User: The target is a TfoX N-terminal domain-containing protein from the Bacteroidota/Chlorobiota group.

Target sequence: MNALNKYNEAGESIEGAVSSNFFGKPCFKYNGKAFLSFFQEQMVFKLTNPEIHKEAMSLTGTKLFDPSGKNRPMKQWVQIPSEYSEKLIYFAEKAKEL

Starting antibody Fv, numbered sequentially along each chain: VH: QVQLVQSGAEVKKPGSSVKVSCKASGGTFKYHAISWVRQAPGQGLEWMGWIIRANGKTNYAQKFQGRVIITADESSNTAYMELNSLKSEDTAVYYCAKDNGNIDPSGSEISFGALRIWGQGTMVTVSS VL: DIVLTQTPLSLPVSLGDQASISCRSSQSVLDSIGLALLHWYLQKPGQSPKLLIYKAILQASGVPDRFSGSGSGTDFTLKISRVEAEDLGVYFCSQYDSSGSITFGAGTKLELK

Backbone model:
Amino acid sequence: MNALNKYNEAGESIEGAVSSNFFGKPCFKYNGKAFLSFFQEQMVFKLTNPEIHKEAMSLTGTKLFDPSGKNRPMKQWVQIPSEYSEKLIYFAEKAKEL
Amino acid sequence: QVQLVQSGAEVKKPGSSVKVSCKASGGTFKYHAISWVRQAPGQGLEWMGWIIRANGKTNYAQKFQGRVIITADESSNTAYMELNSLKSEDTAVYYCAKDNGNIDPSGSEISFGALRIWGQGTMVTVSS
Amino acid sequence: DIVLTQTPLSLPVSLGDQASISCRSSQSVLDSIGLALLHWYLQKPGQSPKLLIYKAILQASGVPDRFSGSGSGTDFTLKISRVEAEDLGVYFCSQYDSSGSITFGAGTKLELK
């Protein structure tokens, strides 16, 4: 299953999440707010809970989302490598709850 | 696991009505469309309509407009399809199926996906 | 209304063959991220339909890798790299229109020669 497939499976597994667009990028929204996005073959999660954010950032290859590429990262958005399969769904659920 | 369990087979007279139930278990489906699809013996699939329980919105196939009523009961997590003025050509297996990600909890956004989860089907036979 | 045309209507195969099934739509309909709202289902004898491929190219969970979807615009293809006995049945494509109505293709019966 490729990265785009993993992204869609994760978002569509969440009750009340809808596929949408966020500043020209794919996203899933819950209760009108984007919580999950897809960038450069990786999932990007809005993690506002400090403990969950720290947990995500502890994964090797994880970084803050920087869509401009000019070292201006969005502090609440965490980009996680696609190889963390089962954790992707976990973080999608946590992002939705926040 | 999410499952859709439908009511049992029915034998009906022409001109009567049938109401088929579709109970969801293993989760709530408040924000997802429940579609009704039928299949006459030896024939293909024919979409009849859907309902989104969260806002009560329905969408009916033109062929069934005025004859089909799709409802949902929040307390029992059950959708219903009622087909009126039955004819012999309405003899079919009636399926319910769940779509994904159709409306968010705020009601601000609607999207469409695929029918991922199907009920077991309900045979409705219309004969004199 | 969308018209979906499936070809062939019947596809005789031997086990181990590659199979290819076509679905042509009268109109292109995309989701919010540009994926086609075209899906593929398999109905085995006596069973409910099962989702195989959604949005033209995405595998549903639990579907074997020998199933793949391709196409864009109005022309779509489902391929089975090596047909197994459990793959026999009727394949349907479907498409949502922009109003949320669903159309199904007429079906393609995959059967042994």
């Amino acid at each position: 299953m490729n990265a785009l497939n993993k992204y869609n499976e994760a978002g569509e597994s969440i009750e009340g999440a809808v596929s949408s667009n966020f500043f020209g990028k794919p996203c899933f929204k819950y209760n009108g707010k984007a919580f999950l996005s897809f960038f450069q073959e990786q999932m990007v999660f809005k993690l506002t809970n400090p403990e969950i954010h720290k947990e995500a950032m502890s994964l090797t290859g994880t970084k803050l989302f920087d869509p401009s590429g000019k070292n201006r990262p969005m502090k609440q958005w965490v980009q996680i490598p696609s190889e963390y399969s089962e954790k992707l769904i976990y973080f999608a659920e946590k992002a939705k709850e926040l | 696991q999410v499952q859709l369990v439908q009511s049992g087979a029915e034998v009906k007279k022409p001109g009567s009505s049938v109401k088929v139930s579709c109970k969801a278990s293993g989760g709530t489906f408040k924000y997802h469309a429940i579609s009704w699809v039928r299949q006459a013996p030896g024939q293909g699939l024919e979409w009849m309509g859907w309902i989104i329980r969260a806002n009560g919105k329905t969408n009916y196939a033109q062929k069934f407009q005025g004859r089909v009523i799709i409802t949902a009961d929040e307390s029992s997590n059950t959708a219903y399809m009622e087909l009126n003025s039955l004819k012999s050509e309405d003899t079919a297996v009636y399926y319910c199926a769940k779509d994904n990600g159709n409306i968010d909890p705020s009601g601000s956004e609607i999207s469409f996906g695929a029918l991922r989860i199907w009920g077991q089907g309900t045979m409705v036979t219309v004969s004199s | 209304d969308i018209v979906l045309t499936q070809t062939p209507l019947s596809l005789p195969v031997s086990l181990g063959d590659q199979a290819s099934i076509s679905c042509r739509s009268s109109q292109s309909v995309l989701d919010s991220i540009g994926l086609a709202l075209l899906h593929w289902y398999l109905q085995k004898p006596g069973q409910s339909p099962k989702l195989l491929i959604y949005k033209a190219i995405l595998q549903a969970s639990g579907v074997p890798d020998r199933f793949s979807g391709s196409g864009s615009g109005t022309d779509f293809t489902l391929k089975i790299s090596r047909v197994e006995a459990e793959d026999l049945g009727v394949y349907f494509c479907s498409q949502y229109d922009s109003s949320g109505s669903i159309t199904f293709g007429a079906g393609t019966k995959l059967e042994l020669k």

Expert: All structures and binding outcomes here are computational predictions, and none has been measured.

User: The first candidate is L:Y54W + L:A60V, with H: and L: marking the antibody's chains and target residues left unprefixed. How does it fare?

Expert: It is predicted to bind much more weakly, with no reliable pose. Framework residue L:Tyr54 originally rests against helix residues Asn8 and Glu9 and hydrogen-bonds to Glu9, which L:Ala60 in CDR-L2 only grazes. Tryptophan lacks the hydroxyl and both replacements add bulk, so either could be responsible.

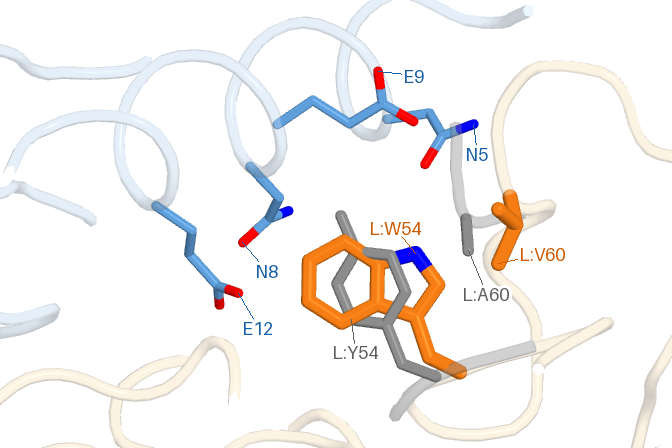
L:Y54W + L:A60V near Asn8 and Glu9, with old side chains gray, new ones orange and target residues blue. In every panel, a dashed line is a polar contact in that particular model; the description keeps to bonds found in a majority of the models.

User: What about H:N102S + H:I103V in CDR-H3?

Expert: The predicted effect is positive, and this becomes the parent sequence. H:Asn102 only brushes Val18, whereas serine hydrogen-bonds to the Ala17 backbone. Position 103 stays marginal, and L:Ser32 loses a bond to Ser19. A small hydroxyl may suit this target loop, though neither edit is tested alone.

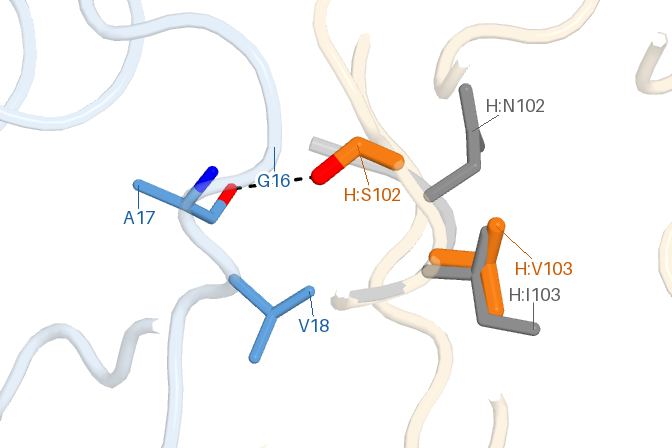
H:N102S + H:I103V beside Gly16, Ala17 and Val18.

User: And H:P105T + H:S111I, in the same loop?

Expert: These edits are expected to reduce affinity sharply. Threonine gains a hydrogen bond to Asn31 but gives up proline's contact with Tyr30. Isoleucine lies against Val18 and cannot make serine's bond to the Ser19 backbone. Contacts with Ser20 also fall away, suggesting a looser hold on that strand.

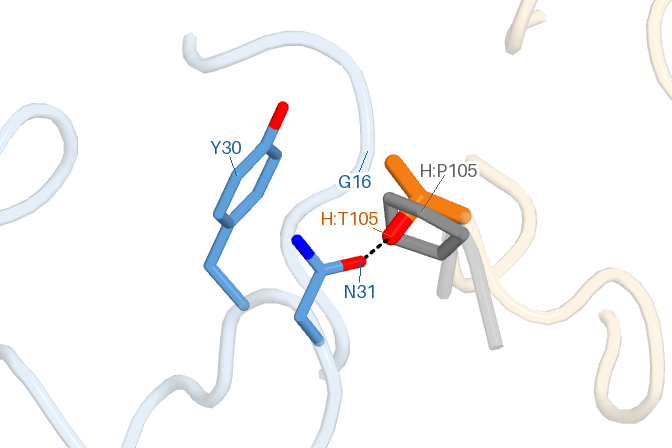
H:P105T with Gly16, Tyr30 and Asn31.

User: What does H:D104S do alone?

Expert: The candidate is predicted to bind more weakly. H:Asp104 sits against Val18, while the shorter serine hardly reaches it, and H:Glu109 loses its hydrogen bond to Ser20. Aspartate may help hold CDR-H3 in shape.

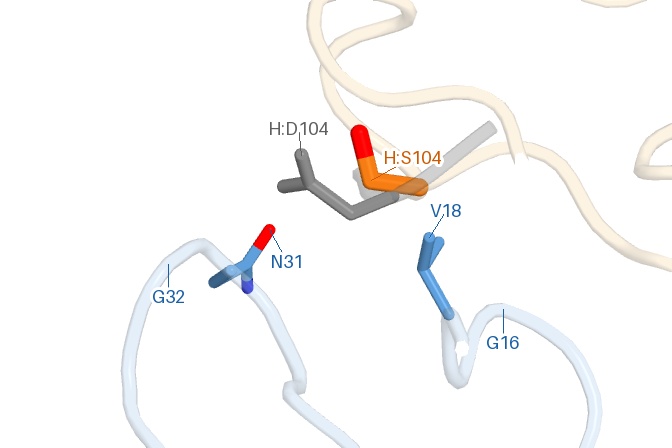
H:D104S near Gly16, Val18, Asn31 and Gly32.

User: How about H:K98I + L:Y54F?

Expert: The predicted effect is strongly negative, despite new bonds to Glu15 and Gly16 elsewhere. Without the hydroxyl, L:Phe54 loses the Glu9 hydrogen bond and only skims the helix. Position 98, at the base of CDR-H3, makes no lasting target contact either way, but isoleucine could disturb the loop indirectly.

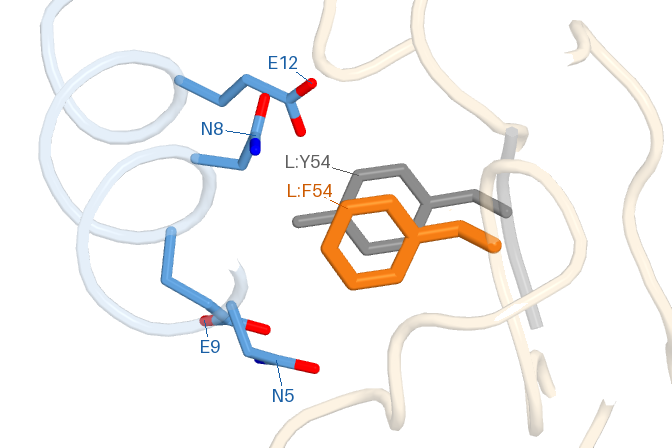
L:Y54F facing Asn8, Glu9 and Glu12.

User: What happens with H:S102N + L:L58F?

Expert: Much weaker binding is predicted, and no dependable pose emerges. In the parent sequence, H:Ser102 bonds to Ala17, and L:Leu58 in CDR-L2 nestles against Leu4, Asn5 and Asn8. The starting design accommodates H:Asn102, so crowding by phenylalanine is a plausible but unproven cause.

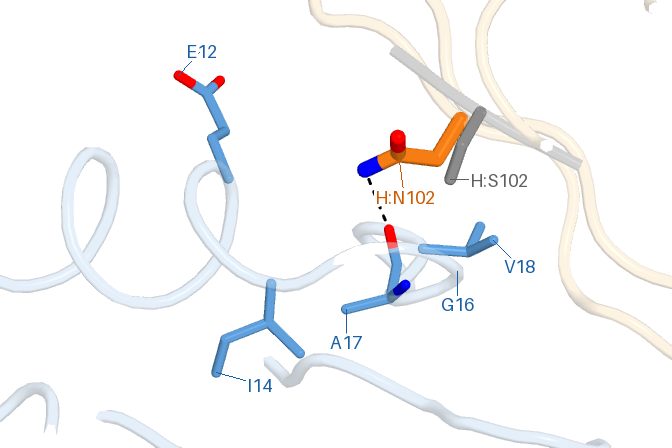
H:S102N beside Gly16, Ala17 and Val18.

User: And H:Y31K + L:S32A, in CDR-H1 and CDR-L1?

Expert: This pair is expected to reduce affinity. Lysine keeps tyrosine's contacts with Glu15 and Gly16. Alanine still touches Ser20 but loses serine's hydrogen bonds to the Ser19 and Ser20 backbone, and H:Glu109 also loses its Ser20 bond. The missing serine hydroxyl seems the likelier cost.

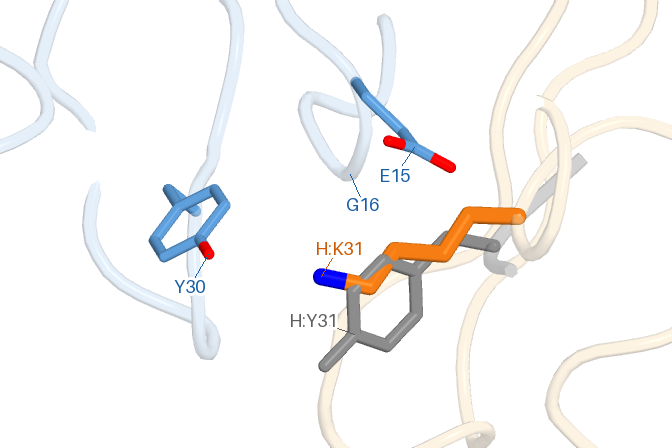
H:Y31K near Glu15, Gly16 and Tyr30.

User: What is the outcome for H:D104L + L:Q59Y?

Expert: It is predicted to bind more weakly. Leucine retains the Val18 contact, and position 59 in CDR-L2 still bonds to Asn5 through its backbone. However, H:Pro105 leaves Gly16 and Tyr30, and H:Ser111 loses its Ser19 bond. This again hints that aspartate supports the loop's shape.

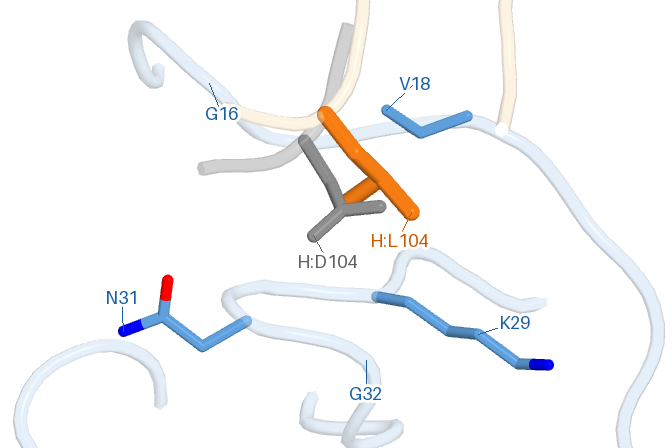
H:D104L near Val18, Asn31 and Gly32.

User: What about H:N100H + H:S111F in CDR-H3?

Expert: The predicted effect is heavily negative, leaving no trustworthy pose. H:Asn100 hydrogen-bonds to Glu12 in the parent sequence, and H:Ser111 to the Ser19 backbone. Rings may not fit where these small polar groups sit, though their effects cannot be separated.

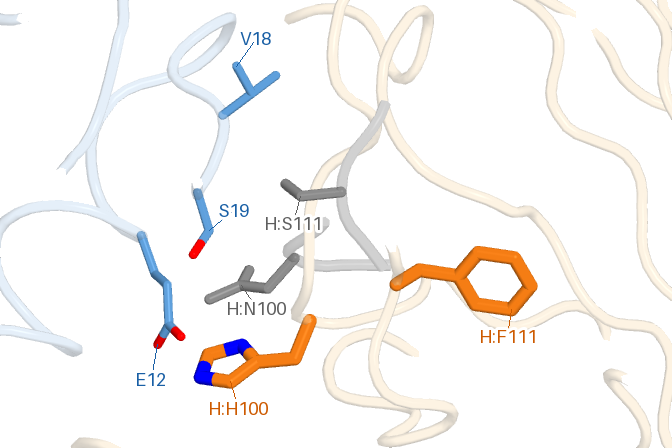
H:N100H + H:S111F with Glu12, Val18 and Ser19.

User: And H:N100F + L:L58I?

Expert: A large drop in affinity is expected, again without a convincing pose. Phenylalanine cannot replace asparagine's hydrogen bond to Glu12, and isoleucine branches closer to the backbone than leucine, possibly fitting the helix around Leu4 less well. Either edit could account for it.

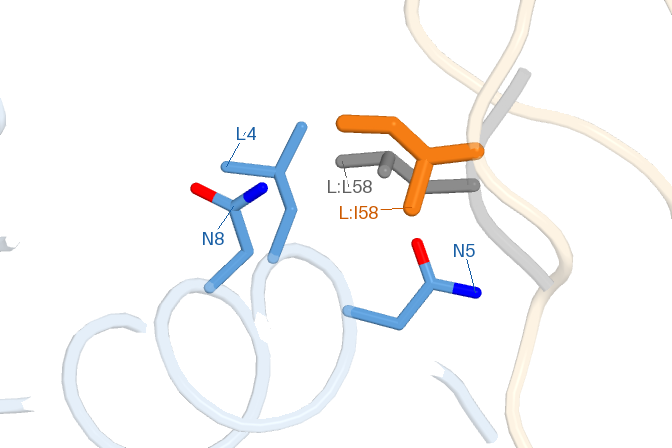
L:L58I beside Leu4, Asn5 and Asn8.

User: How does H:S102N + L:I33Y compare with the parent sequence?

Expert: It is predicted to bind more weakly. Yet asparagine bonds to the Gly16 and Ala17 backbone, tyrosine in CDR-L1 adds Leu4 to isoleucine's Pro26 contact, and L:Ser32 gains bonds to Ser19 and Asn21. The richer contacts do not explain this result.

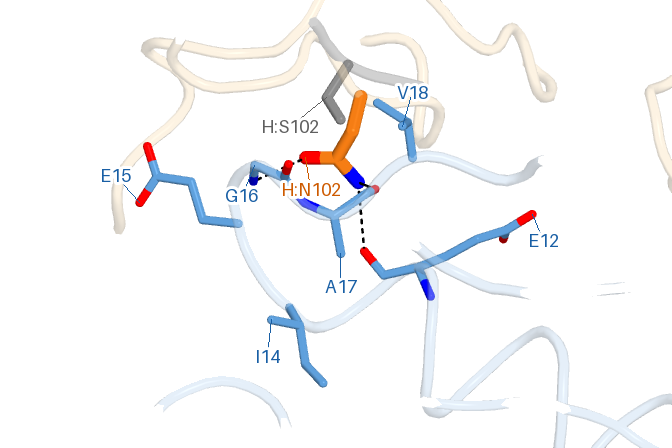
H:S102N near Gly16, Ala17 and Val18.

User: What about H:S102E by itself?

Expert: This edit is expected to reduce affinity greatly, and no pose is well supported. Serine and asparagine can both donate hydrogen bonds to the target backbone here. Glutamate cannot, and it probably brings unwelcome length and negative charge near Glu15.

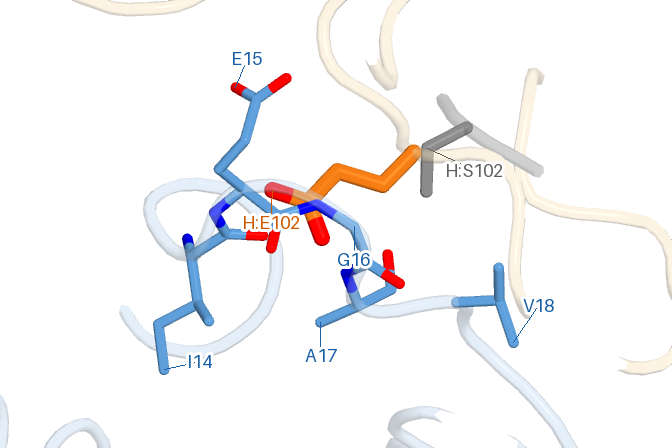
H:S102E laid onto the parent sequence's pose, near Glu15, Gly16 and Ala17.

User: And H:E109Y + L:S32D?

Expert: The predicted effect is negative. Tyrosine in CDR-H3 keeps the Val18 contact but forfeits glutamate's Ser20 hydrogen bond and Lys29 salt bridge. L:Asp32 loses serine's bonds to the strand and merely brushes Asn21. H:Tyr31 and H:Pro105 also shed contacts, suggesting a wider shift.

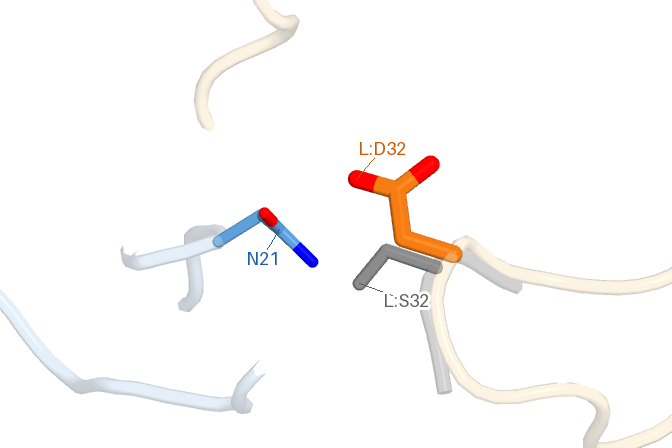
L:S32D near Asn21, with the old binder laid onto the new pose.

User: What do L:Y96H + L:S101R do in CDR-L3?

Expert: This candidate is predicted to bind more tightly and becomes the parent sequence. Neither position holds a steady target contact before or after, and H:Ser111 loses some packing against Ser19, so the contacts leave the gain unexplained. An indirect effect on neighboring loops is possible.

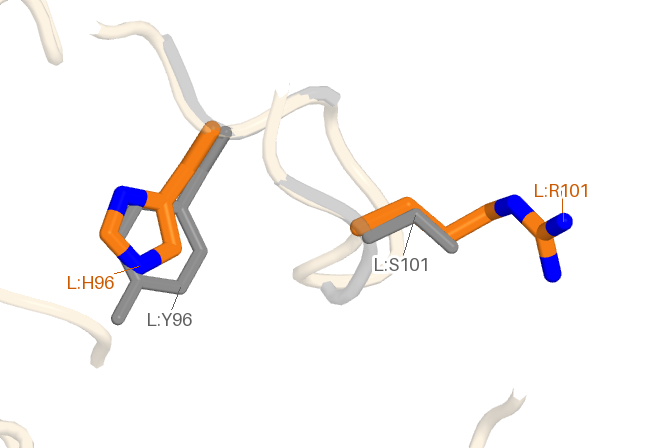
L:Y96H + L:S101R, with no target residue close enough to draw.

User: What about L:S32G?

Expert: Weaker binding is predicted. Glycine gives up serine's bonds to the Ser19 and Ser20 backbone and only grazes Asn21, and gains by H:Ser102 and H:Ser111 evidently do not compensate. Together with the alanine and aspartate candidates, this suggests that the strand favors a small hydroxyl here.

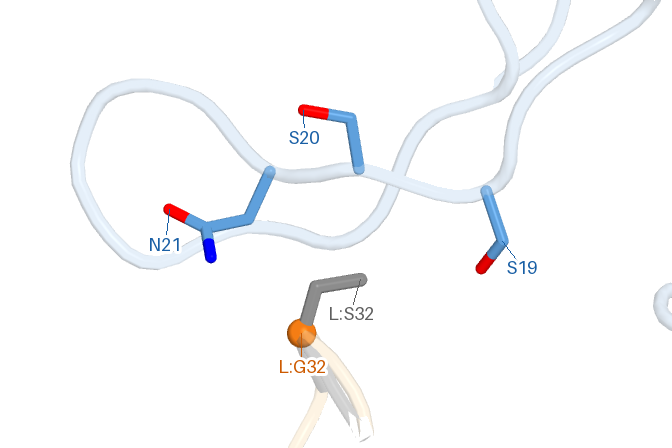
L:S32G beside Ser19, Ser20 and Asn21.

User: And H:H32R in CDR-H1?

Expert: It is expected to enhance affinity and is carried forward. Histidine has only glancing contact with Glu15 and Gly16, while arginine lies along Glu15 and hydrogen-bonds to the Glu12 and Ser13 backbone. Its reach and positive charge probably suit this acidic helix end. Meanwhile, H:Ser102 switches its bond from Ala17 to Gly16, L:Ser32 regains a Ser19 bond, and H:Arg116 loses its Glu12 salt bridge.

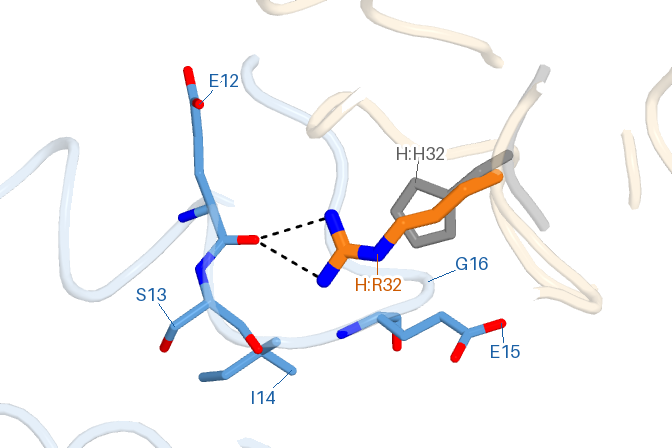
H:H32R with Glu12, Ser13 and Glu15.

User: Which design is best overall?

Expert: The one carrying H:H32R + H:N102S + H:I103V + L:Y96H + L:S101R is predicted to bind much more tightly than the start, with a confidently modelled interface.

Final sequence: VH: QVQLVQSGAEVKKPGSSVKVSCKASGGTFKYRAISWVRQAPGQGLEWMGWIIRANGKTNYAQKFQGRVIITADESSNTAYMELNSLKSEDTAVYYCAKDNGSVDPSGSEISFGALRIWGQGTMVTVSS VL: DIVLTQTPLSLPVSLGDQASISCRSSQSVLDSIGLALLHWYLQKPGQSPKLLIYKAILQASGVPDRFSGSGSGTDFTLKISRVEAEDLGVYFCSQHDSSGRITFGAGTKLELK

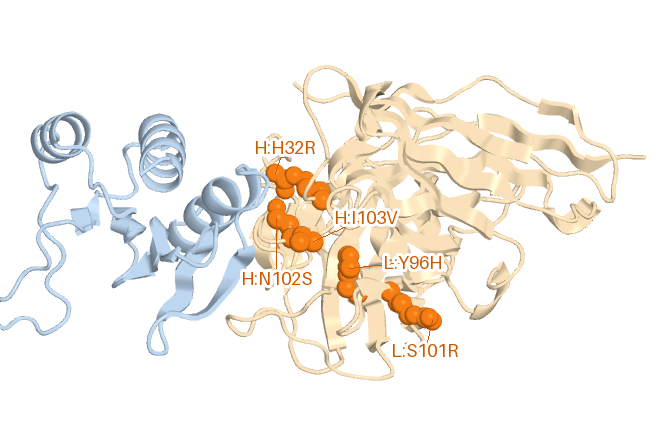
The final complex, with the target pale blue, the binder pale orange and side chains that differ from the start as orange spheres.

User: What does this target want from a binder?

Expert: Along the acidic helix, the predictions favor hydrogen-bond donors and positive charge: H:Arg32 at its end, L:Tyr54 and H:Arg116 at Glu9, and H:Asn100 and L:Lys55 at Glu12. Aliphatic L:Leu58 covers the Leu4 region.

Along the following loop and strand, they favor small hydroxyls that reach the target backbone, at H:Ser102, H:Ser111 and L:Ser32. H:Tyr31 lies against Glu15 and Gly16, H:Asp104 and H:Pro105 meet the turn around Asn31, and H:Glu109 bonds to Ser20.

The predictions argue against glutamate at H:102, shortening H:Asp104 to serine, and removing the L:Ser32 hydroxyl. On evidence from paired edits only, they also disfavor rings at H:100, bulk at H:111, and replacing L:Tyr54 or L:Leu58.